Nanobody variants against a non-heme iron oxygenase ferredoxin subunit

The surface that concerns us lies on the ferredoxin subunit of a non-heme iron oxygenase. Part of it is a strand with an accessible backbone and acidic side chains, and the nanobody lays its CDR3 loop along it. The rest is a largely hydrophobic patch of phenylalanine, proline, leucine and methionine, covered mainly by the nanobody's framework and CDR2.

Here is the target: MGWIKVCDEKTLKNGDLLEYDHGEMKILITKIKDKIFATGRICTHAYADLSTGFLNEEEKTITCPLHMSAFNLENGVPQNAPAELPLKTYNTKIEDKSLYVLIN

And here is the starting nanobody: EVQLVESGGGLVQPGRSLTLSCAASGFTSPPESMGWYRQAPGKQRELVAAIYDEIPMYADSVKGRFTISRDNAKNSIYLQMNSLRPEDTALYYCAAYSKSGRIVDLYWGQGTQVTVSS

Predicted structure:
């Protein structure tokens, strides 16, 4: 269990998507209204990389570009078919102007 | 400076067609993907159509009526909107994702209004 530095906080602007790899773990990090979310980056239906998907800042969702399943970024839950399985979520923090993700 | 400029909106009667254009400038490389969103009064912004690696995707509500296309030489996308309905009335936004290293930056245009009314 440990907090891993991802980047400086200024690197990620509101509305940006960050591709983060930790070993075999593919993580999507997003910033919406100054809040940071971290989820699995691979769509659970068609296995597309969600960094190529579409962010909805108002709803806090990321939509897979292949079949248009949206996932809630706070809890990873798919909002519509065809995806049925949630994304993993990760705790984040900003400390000393750096972004961290908690890896278990 | 990255800019997305939408054009082609207007007032049209039901059943008619419009073509929206979005010209992208200021990108150091072509955007990874681009798309069209719309927001009707009192509603949330919704994805209408997107194009990734030349593959188009559409929301169910517009399939068969709308066609997205991309002109890589002009760094532009288009939305051909046929058989327009009053419920298509909205402010239409162009969006683009551009990758720099591990960061995929999201960019929005200012929107172009489409009003479908008799």
């Amino acid at each position: 269990m440990g907090w891993i530095k991802v980047c400086d906080e200024k690197t990620l602007k509101n509305g940006d998507l960050l591709e983060y790899d930790h070993g075999e773990m593919k993580i999507l990090i997003t910033k919406i209204k100054d809040k940071i979310f971290a989820t699995g980056r691979i769509c659970t239906h068609a296995y597309a990389d969600l960094s190529t998907g579409f962010l909805n800042e108002e709803e806090k969702t990321i939509t897979c570009p292949l079949h248009m399943s949206a996932f809630n970024l706070e809890n990873g839950v798919p909002q519509n078919a065809p995806a049925e399985l949630p994304l993993k979520t990760y705790n984040t923090k900003i400390e000393d102007k750096s972004l961290y993700v908690l890896i278990n | 400076e990255v800019q997305l400029v939408e054009s082609g909106g207007g007032l049209v009667q039901p059943g008619r067609s419009l073509t929206l254009s979005c010209a992208a400038s200021g990108f150091t490389s072509p955007p990874e993907s681009m798309g069209w969103y719309r927001q009707a009064p009192g509603k949330q912004r919704e994805l209408v159509a997107a194009i990734y690696d030349e593959i188009p995707m559409y929301a169910d509500s517009v399939k068969g009526r709308f066609t997205i296309s991309r002109d890589n030489a002009k760094n532009s996308i288009y939305l051909q909107m046929n058989s327009l309905r009053p419920e298509d009335t909205a402010l239409y936004y162009c969006a683009a994702y551009s990758k720099s290293g591990r960061i995929v930056d999201l960019y929005w245009g200012q929107g172009t209004q489409v009003t479908v009314s008799s």

All the structures and binding effects that follow are predicted by computation, and none is measured. Residues are numbered sequentially along each chain, with no antibody numbering scheme. Each trial makes a mutation in the reference, meaning the best design so far, and is compared with it.

1. We begin in the binder's CDR3 with p.Asp105Thr, and predicted affinity is higher. The aspartate sits against target Asp16, which puts negative charges side by side. Threonine is neutral, and its hydroxyl forms a hydrogen bond with that same residue. Trading repulsion for a hydrogen bond probably explains the gain, even though binder Tyr97 loses touch with target Leu17. Thr105 is carried forward.

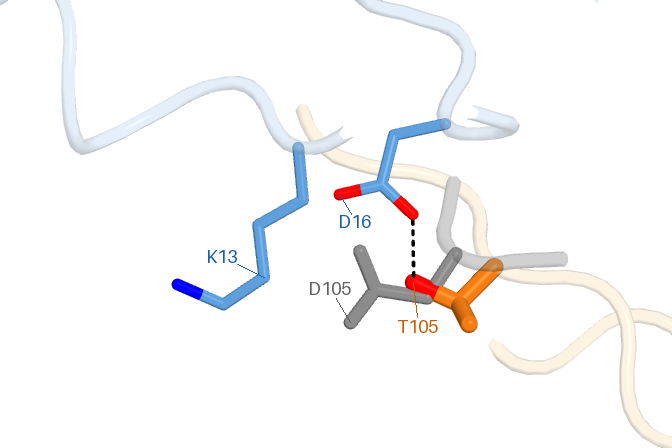
The p.Asp105Thr site is shown with the old side chain in gray, the new one in orange, and target Lys13 and Asp16 in blue. Here and below, any dashes link polar atoms that lie close in one sampled model; the text goes by what most predictions agree on, which may be fewer bonds.

2. Also in CDR3, p.Lys99Asn scores far below the reference. The lysine lies along target Glu19 and forms a salt bridge with it. Asparagine is shorter and uncharged, and with it the nanobody cannot be placed reliably on the target. The missing charge pair is the likely cause, and Lys99 stays.

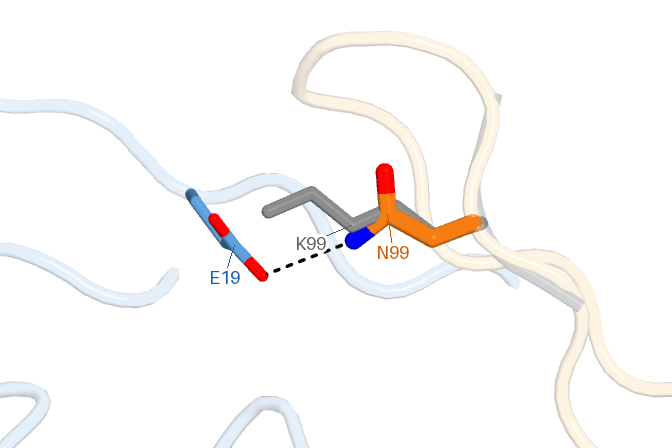
Here p.Lys99Asn appears beside target Glu19.

3. With p.Ile103His, further along the loop, computed binding goes down sharply. The isoleucine nestles against target Thr11, Asp16 and Leu18. The histidine variant has no dependable predicted arrangement, so we can only infer that a flat, polar ring is a poor substitute for a branched hydrocarbon here. The reference is unchanged.

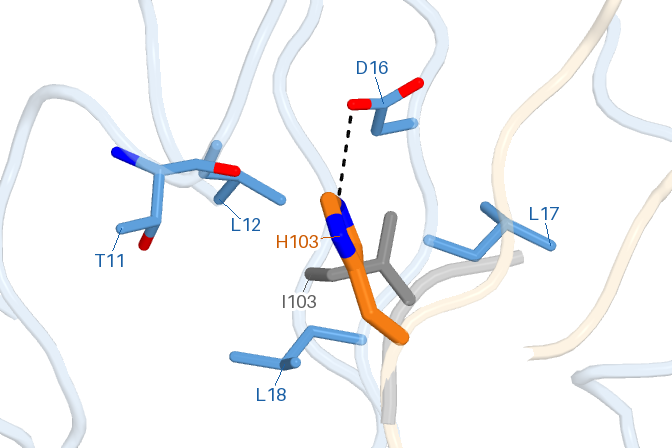
Target Thr11, Leu12, Asp16, Leu17 and Leu18 surround p.Ile103His.

4. Back at binder position 99, p.Lys99Ile gives a much lower predicted affinity. Isoleucine offers hydrocarbon surface, as the stem of lysine does, but has no charge to pair with target Glu19. Again the position of the nanobody is left uncertain. Polar and hydrophobic replacements fare alike, which points to the charge and reach of lysine, and it is retained.

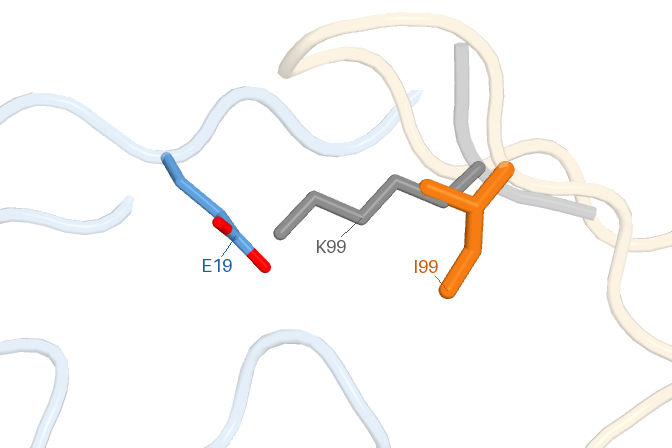
This view shows p.Lys99Ile with target Glu19.

5. We move to CDR2 for p.Met57Phe, which scores below the reference. The methionine touches target Pro65 and Met68, whereas phenylalanine keeps only Met68. Meanwhile, contact with target Thr52 passes from binder Tyr52 to binder Tyr97. A rigid, bulky ring may fit this stretch of the target less well than a flexible chain. The mutation is dropped.

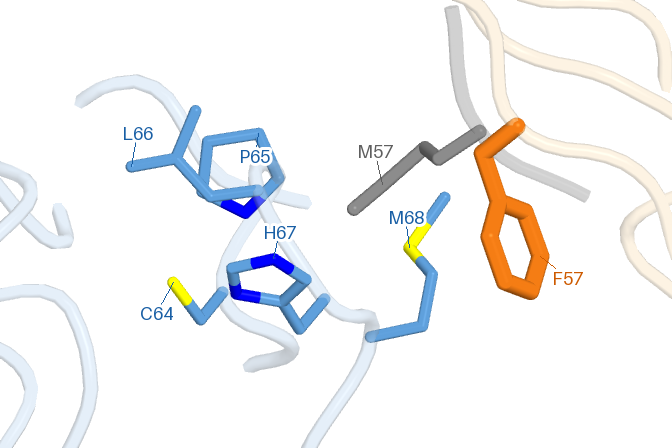
The p.Met57Phe site is drawn with target residues Cys64 through Met68.

6. At the base of CDR3 comes p.Tyr97Leu, and computed binding goes up. The tyrosine makes hydrogen bonds to the backbone of target Gly53 and Leu55 and rests against Gly53 and Phe54. Leucine gives up those bonds and lies against target Thr52 and Gly53. In addition, binder Val104 now meets target Leu17, and binder Leu106 meets target Phe54. A smaller side chain may let its neighbours settle closer, repaying the lost hydrogen bonds. This variant becomes the reference.

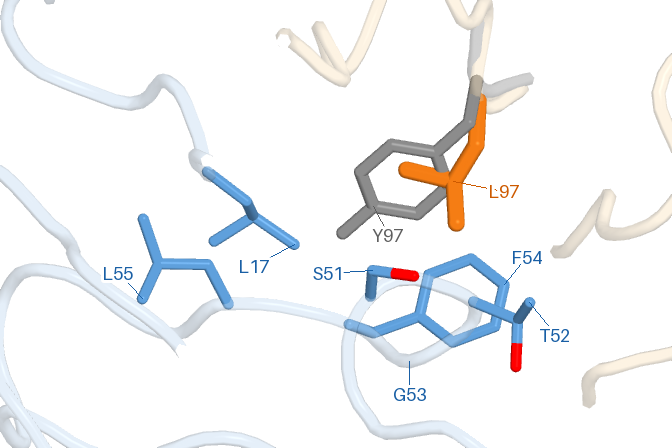
Around p.Tyr97Leu are target Leu17 and the stretch from Ser51 to Leu55.

7. In CDR2, p.Met57Ser scores far above the reference. In the current reference, the methionine leans on target Leu66, His67 and Met68. Serine forms a hydrogen bond to the backbone of target Pro65, and binder Ile55 gains contact with target Leu66. Even a hydrophobic loop has polar backbone atoms, and a small hydroxyl side chain seems able to reach them while leaving room for a close approach. That reading also fits the setback with phenylalanine. Ser57 is carried forward.

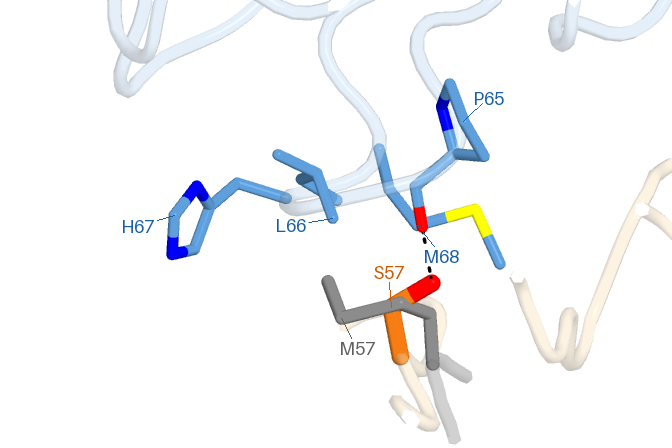
Target Pro65, Leu66, His67 and Met68 are shown next to p.Met57Ser.

8. Staying in CDR2, p.Asp53Leu leaves predicted affinity about the same. Neither the aspartate nor the leucine has any lasting contact with the target, which is presumably why such a marked change in chemistry matters so little. The binder keeps Asp53.

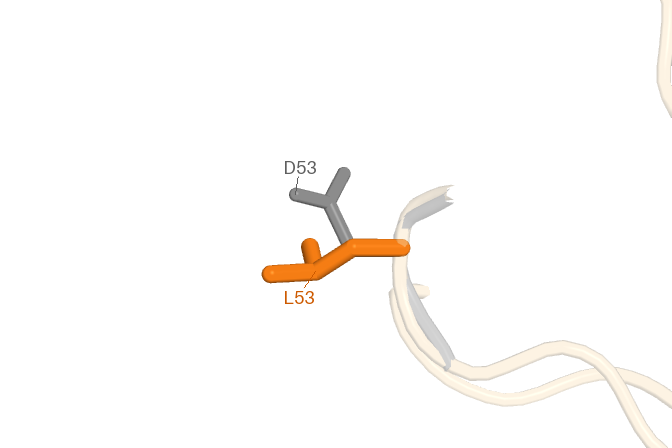
The p.Asp53Leu site is shown with no target residue near enough to draw.

9. In CDR3, p.Leu97Pro brings a higher predicted affinity. Leucine touches target Thr52 and Gly53, and proline keeps only Thr52. New contacts appear elsewhere, however: binder Glu32 with target Thr52, binder Ser33 with target Pro65, and binder Ala50 with target Met68. As in the step from tyrosine to leucine, less bulk here may let other parts of the binder close in. Proline may also steady the base of the loop by restricting its backbone. Pro97 joins the reference.

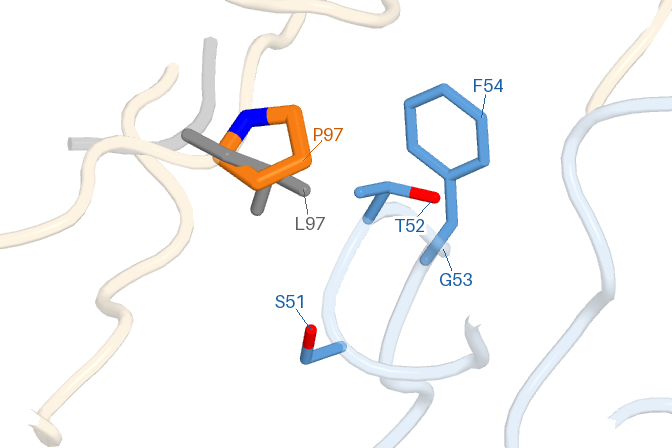
Here p.Leu97Pro is seen with target Ser51, Thr52, Gly53 and Phe54.

10. Over in CDR1, p.Pro30Ser scores about level with the reference. The position does not consistently engage the target with either side chain, and any flexibility that serine adds has no evident effect. Pro30 remains.

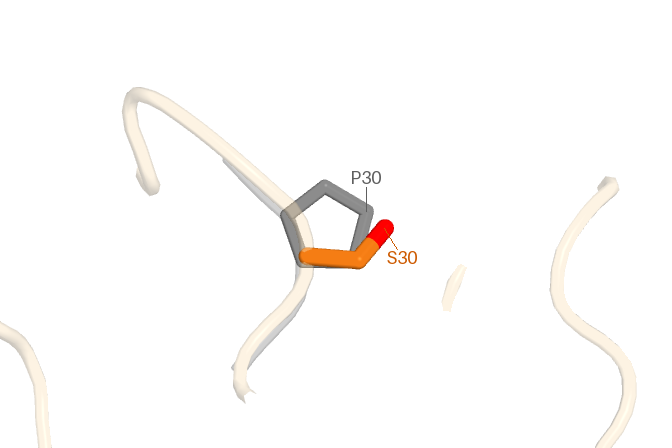
This close-up shows p.Pro30Ser, with no target residue within drawing range.

11. With p.Thr105Ser in CDR3, computed binding is essentially unchanged. Both side chains form a hydrogen bond with target Asp16. This suggests that the neutral hydroxyl is what counts and that the methyl group of threonine is dispensable. The reference keeps Thr105.

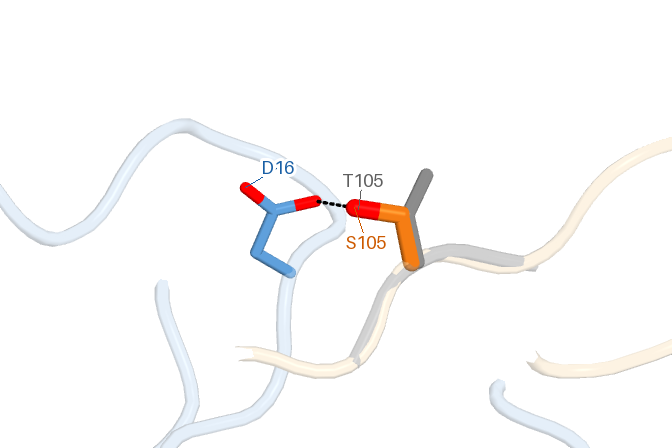
Target Asp16 is drawn beside p.Thr105Ser.

12. The CDR3 mutation p.Ile103His returns, now on a reference carrying Ser57 and Pro97, and predicted affinity is far lower. The contacts of isoleucine with target Thr11, Asp16 and Leu18 disappear. The nanobody sits differently on the target, with the histidine only grazing target Thr52. Gains elsewhere apparently cannot make up for losing Ile103, so it stays.

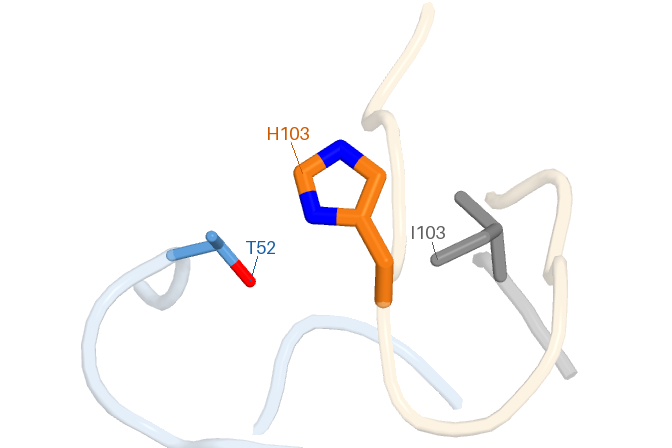
The p.Ile103His site is shown with target Thr52, the old binder overlaid on the new pose.

13. Next in CDR3 is p.Lys99Tyr, and computed binding goes down steeply. The salt bridge to target Glu19 is gone, and the nanobody takes another orientation in which the tyrosine just brushes target Leu66. Tyrosine has length but no positive charge, which strengthens the inference that charge is what this position needs. Lys99 is kept.

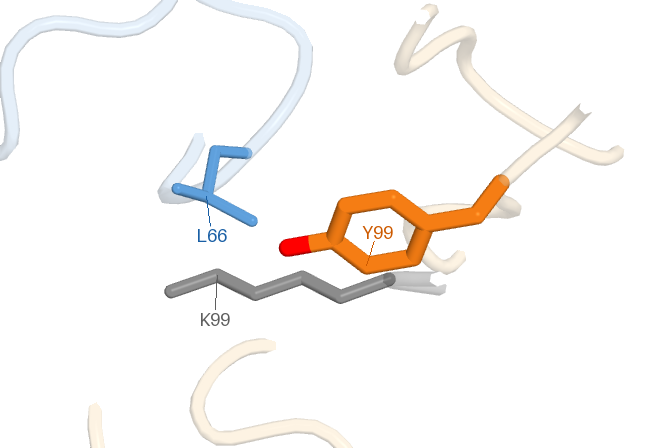
With the old binder superimposed on the new pose, p.Lys99Tyr appears near target Leu66.

14. In CDR2, p.Tyr58Leu scores on a par with the reference. Tyrosine and leucine each make only marginal contact with target Met68, so little seems to depend on the ring. Binder Ser57 loses its contact with target His67 at no apparent cost. The mutation is not carried forward.

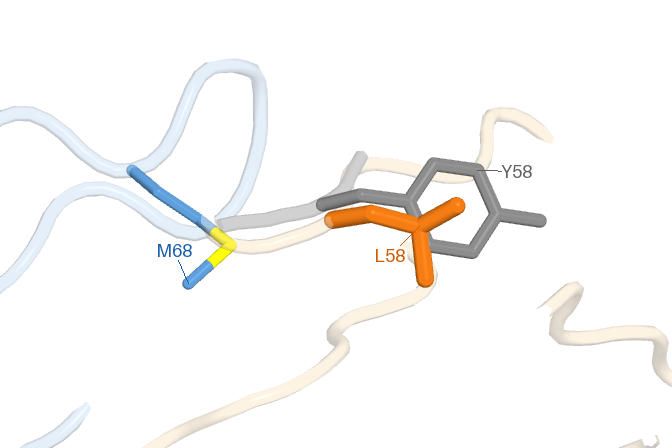
This view places p.Tyr58Leu beside target Met68.

15. At the same position, p.Tyr58Trp leaves computed binding about where it is. The larger ring still only skims target Met68. With both a smaller and a larger side chain tolerated, binder position 58 looks peripheral, and its tyrosine stays.

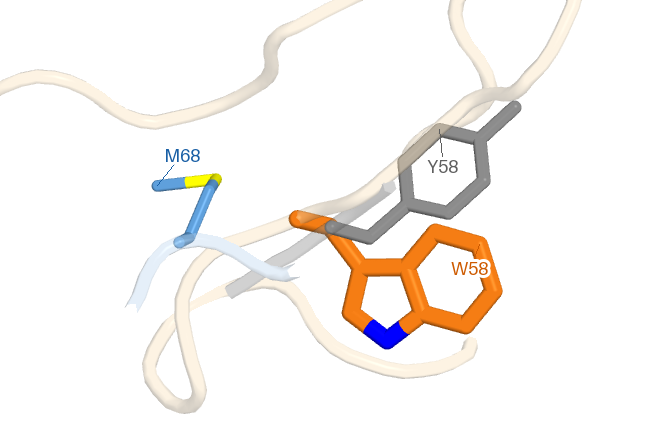
Target Met68 is shown with p.Tyr58Trp.

16. One residue along, p.Ala59Trp gives much the same predicted affinity. Alanine scarcely reaches target Met68, while tryptophan lies against both Met68 and Asn80. But binder Ser33, Ala50 and Ser57 lose contact with target Phe54, Met68 and His67, respectively. What is added at the edge may simply cancel what is lost further in. The reference retains Ala59.

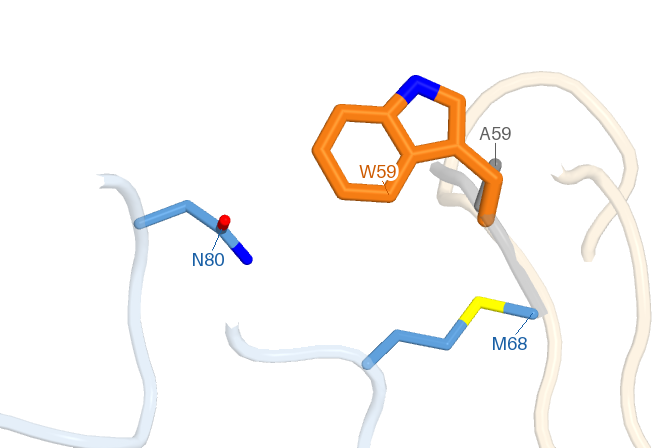
Here p.Ala59Trp is drawn with target Met68 and Asn80.

17. In CDR3, p.Leu106Ile scores below the reference. Leucine rests on target Phe54, whereas isoleucine meets target Leu55 instead, and binder Ala50 loses contact with target Met68. These side chains are the same size, but isoleucine branches nearer the backbone, a shape that probably suits the phenylalanine ring less well. Leu106 stays.

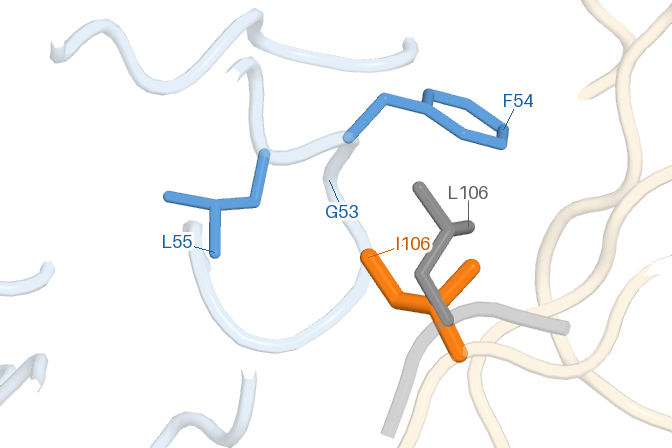
The p.Leu106Ile site is shown with target Gly53, Phe54 and Leu55.

The best design overall is the one from trial 9, p.Met57Ser+p.Tyr97Pro+p.Asp105Thr relative to the start. Its predicted affinity is far higher than that of the starting nanobody, and its interface is modelled with confidence.

Its sequence is: EVQLVESGGGLVQPGRSLTLSCAASGFTSPPESMGWYRQAPGKQRELVAAIYDEIPSYADSVKGRFTISRDNAKNSIYLQMNSLRPEDTALYYCAAPSKSGRIVTLYWGQGTQVTVSS

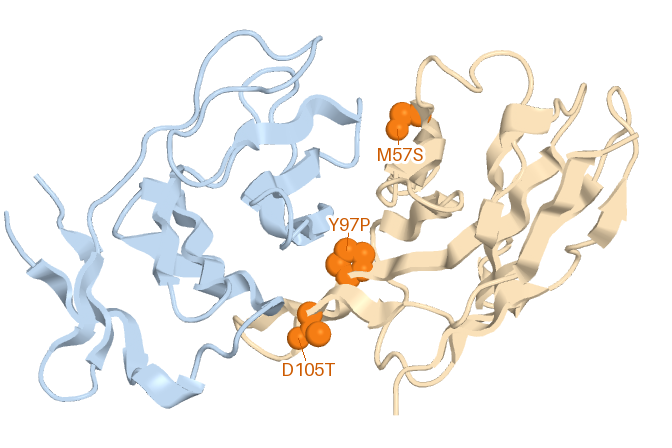
The whole final complex is shown with the target in pale blue, the binder in pale orange, and the side chains that differ from the start as orange spheres.

So what does this target want from a binder? Along its acidic strand, the predictions favor a positive lysine at binder position 99 for target Glu19, a hydrophobic isoleucine at 103 against target Thr11, Asp16 and Leu18, and a small neutral hydroxyl, threonine or serine, at 105 for target Asp16. In the model, binder Arg102 and Val104 also pair backbone to backbone with target Glu19 and Leu17, though no trial tests them.

On the hydrophobic patch, the predictions favor leucine at binder position 106, which joins binder Ser33, Tyr37, Leu47 and Ala50 around target Phe54. They also favor compact residues nearby: proline at 97 against target Thr52, and serine at 57 bonded to the backbone of target Pro65. Binder positions 30, 53, 58 and 59 are indifferent to the replacements tried.

The things to avoid in the binder, as far as the predictions go, are an uncharged residue at 99, histidine at 103, a negative charge at 105, bulky side chains at 57 and 97, and isoleucine at 106.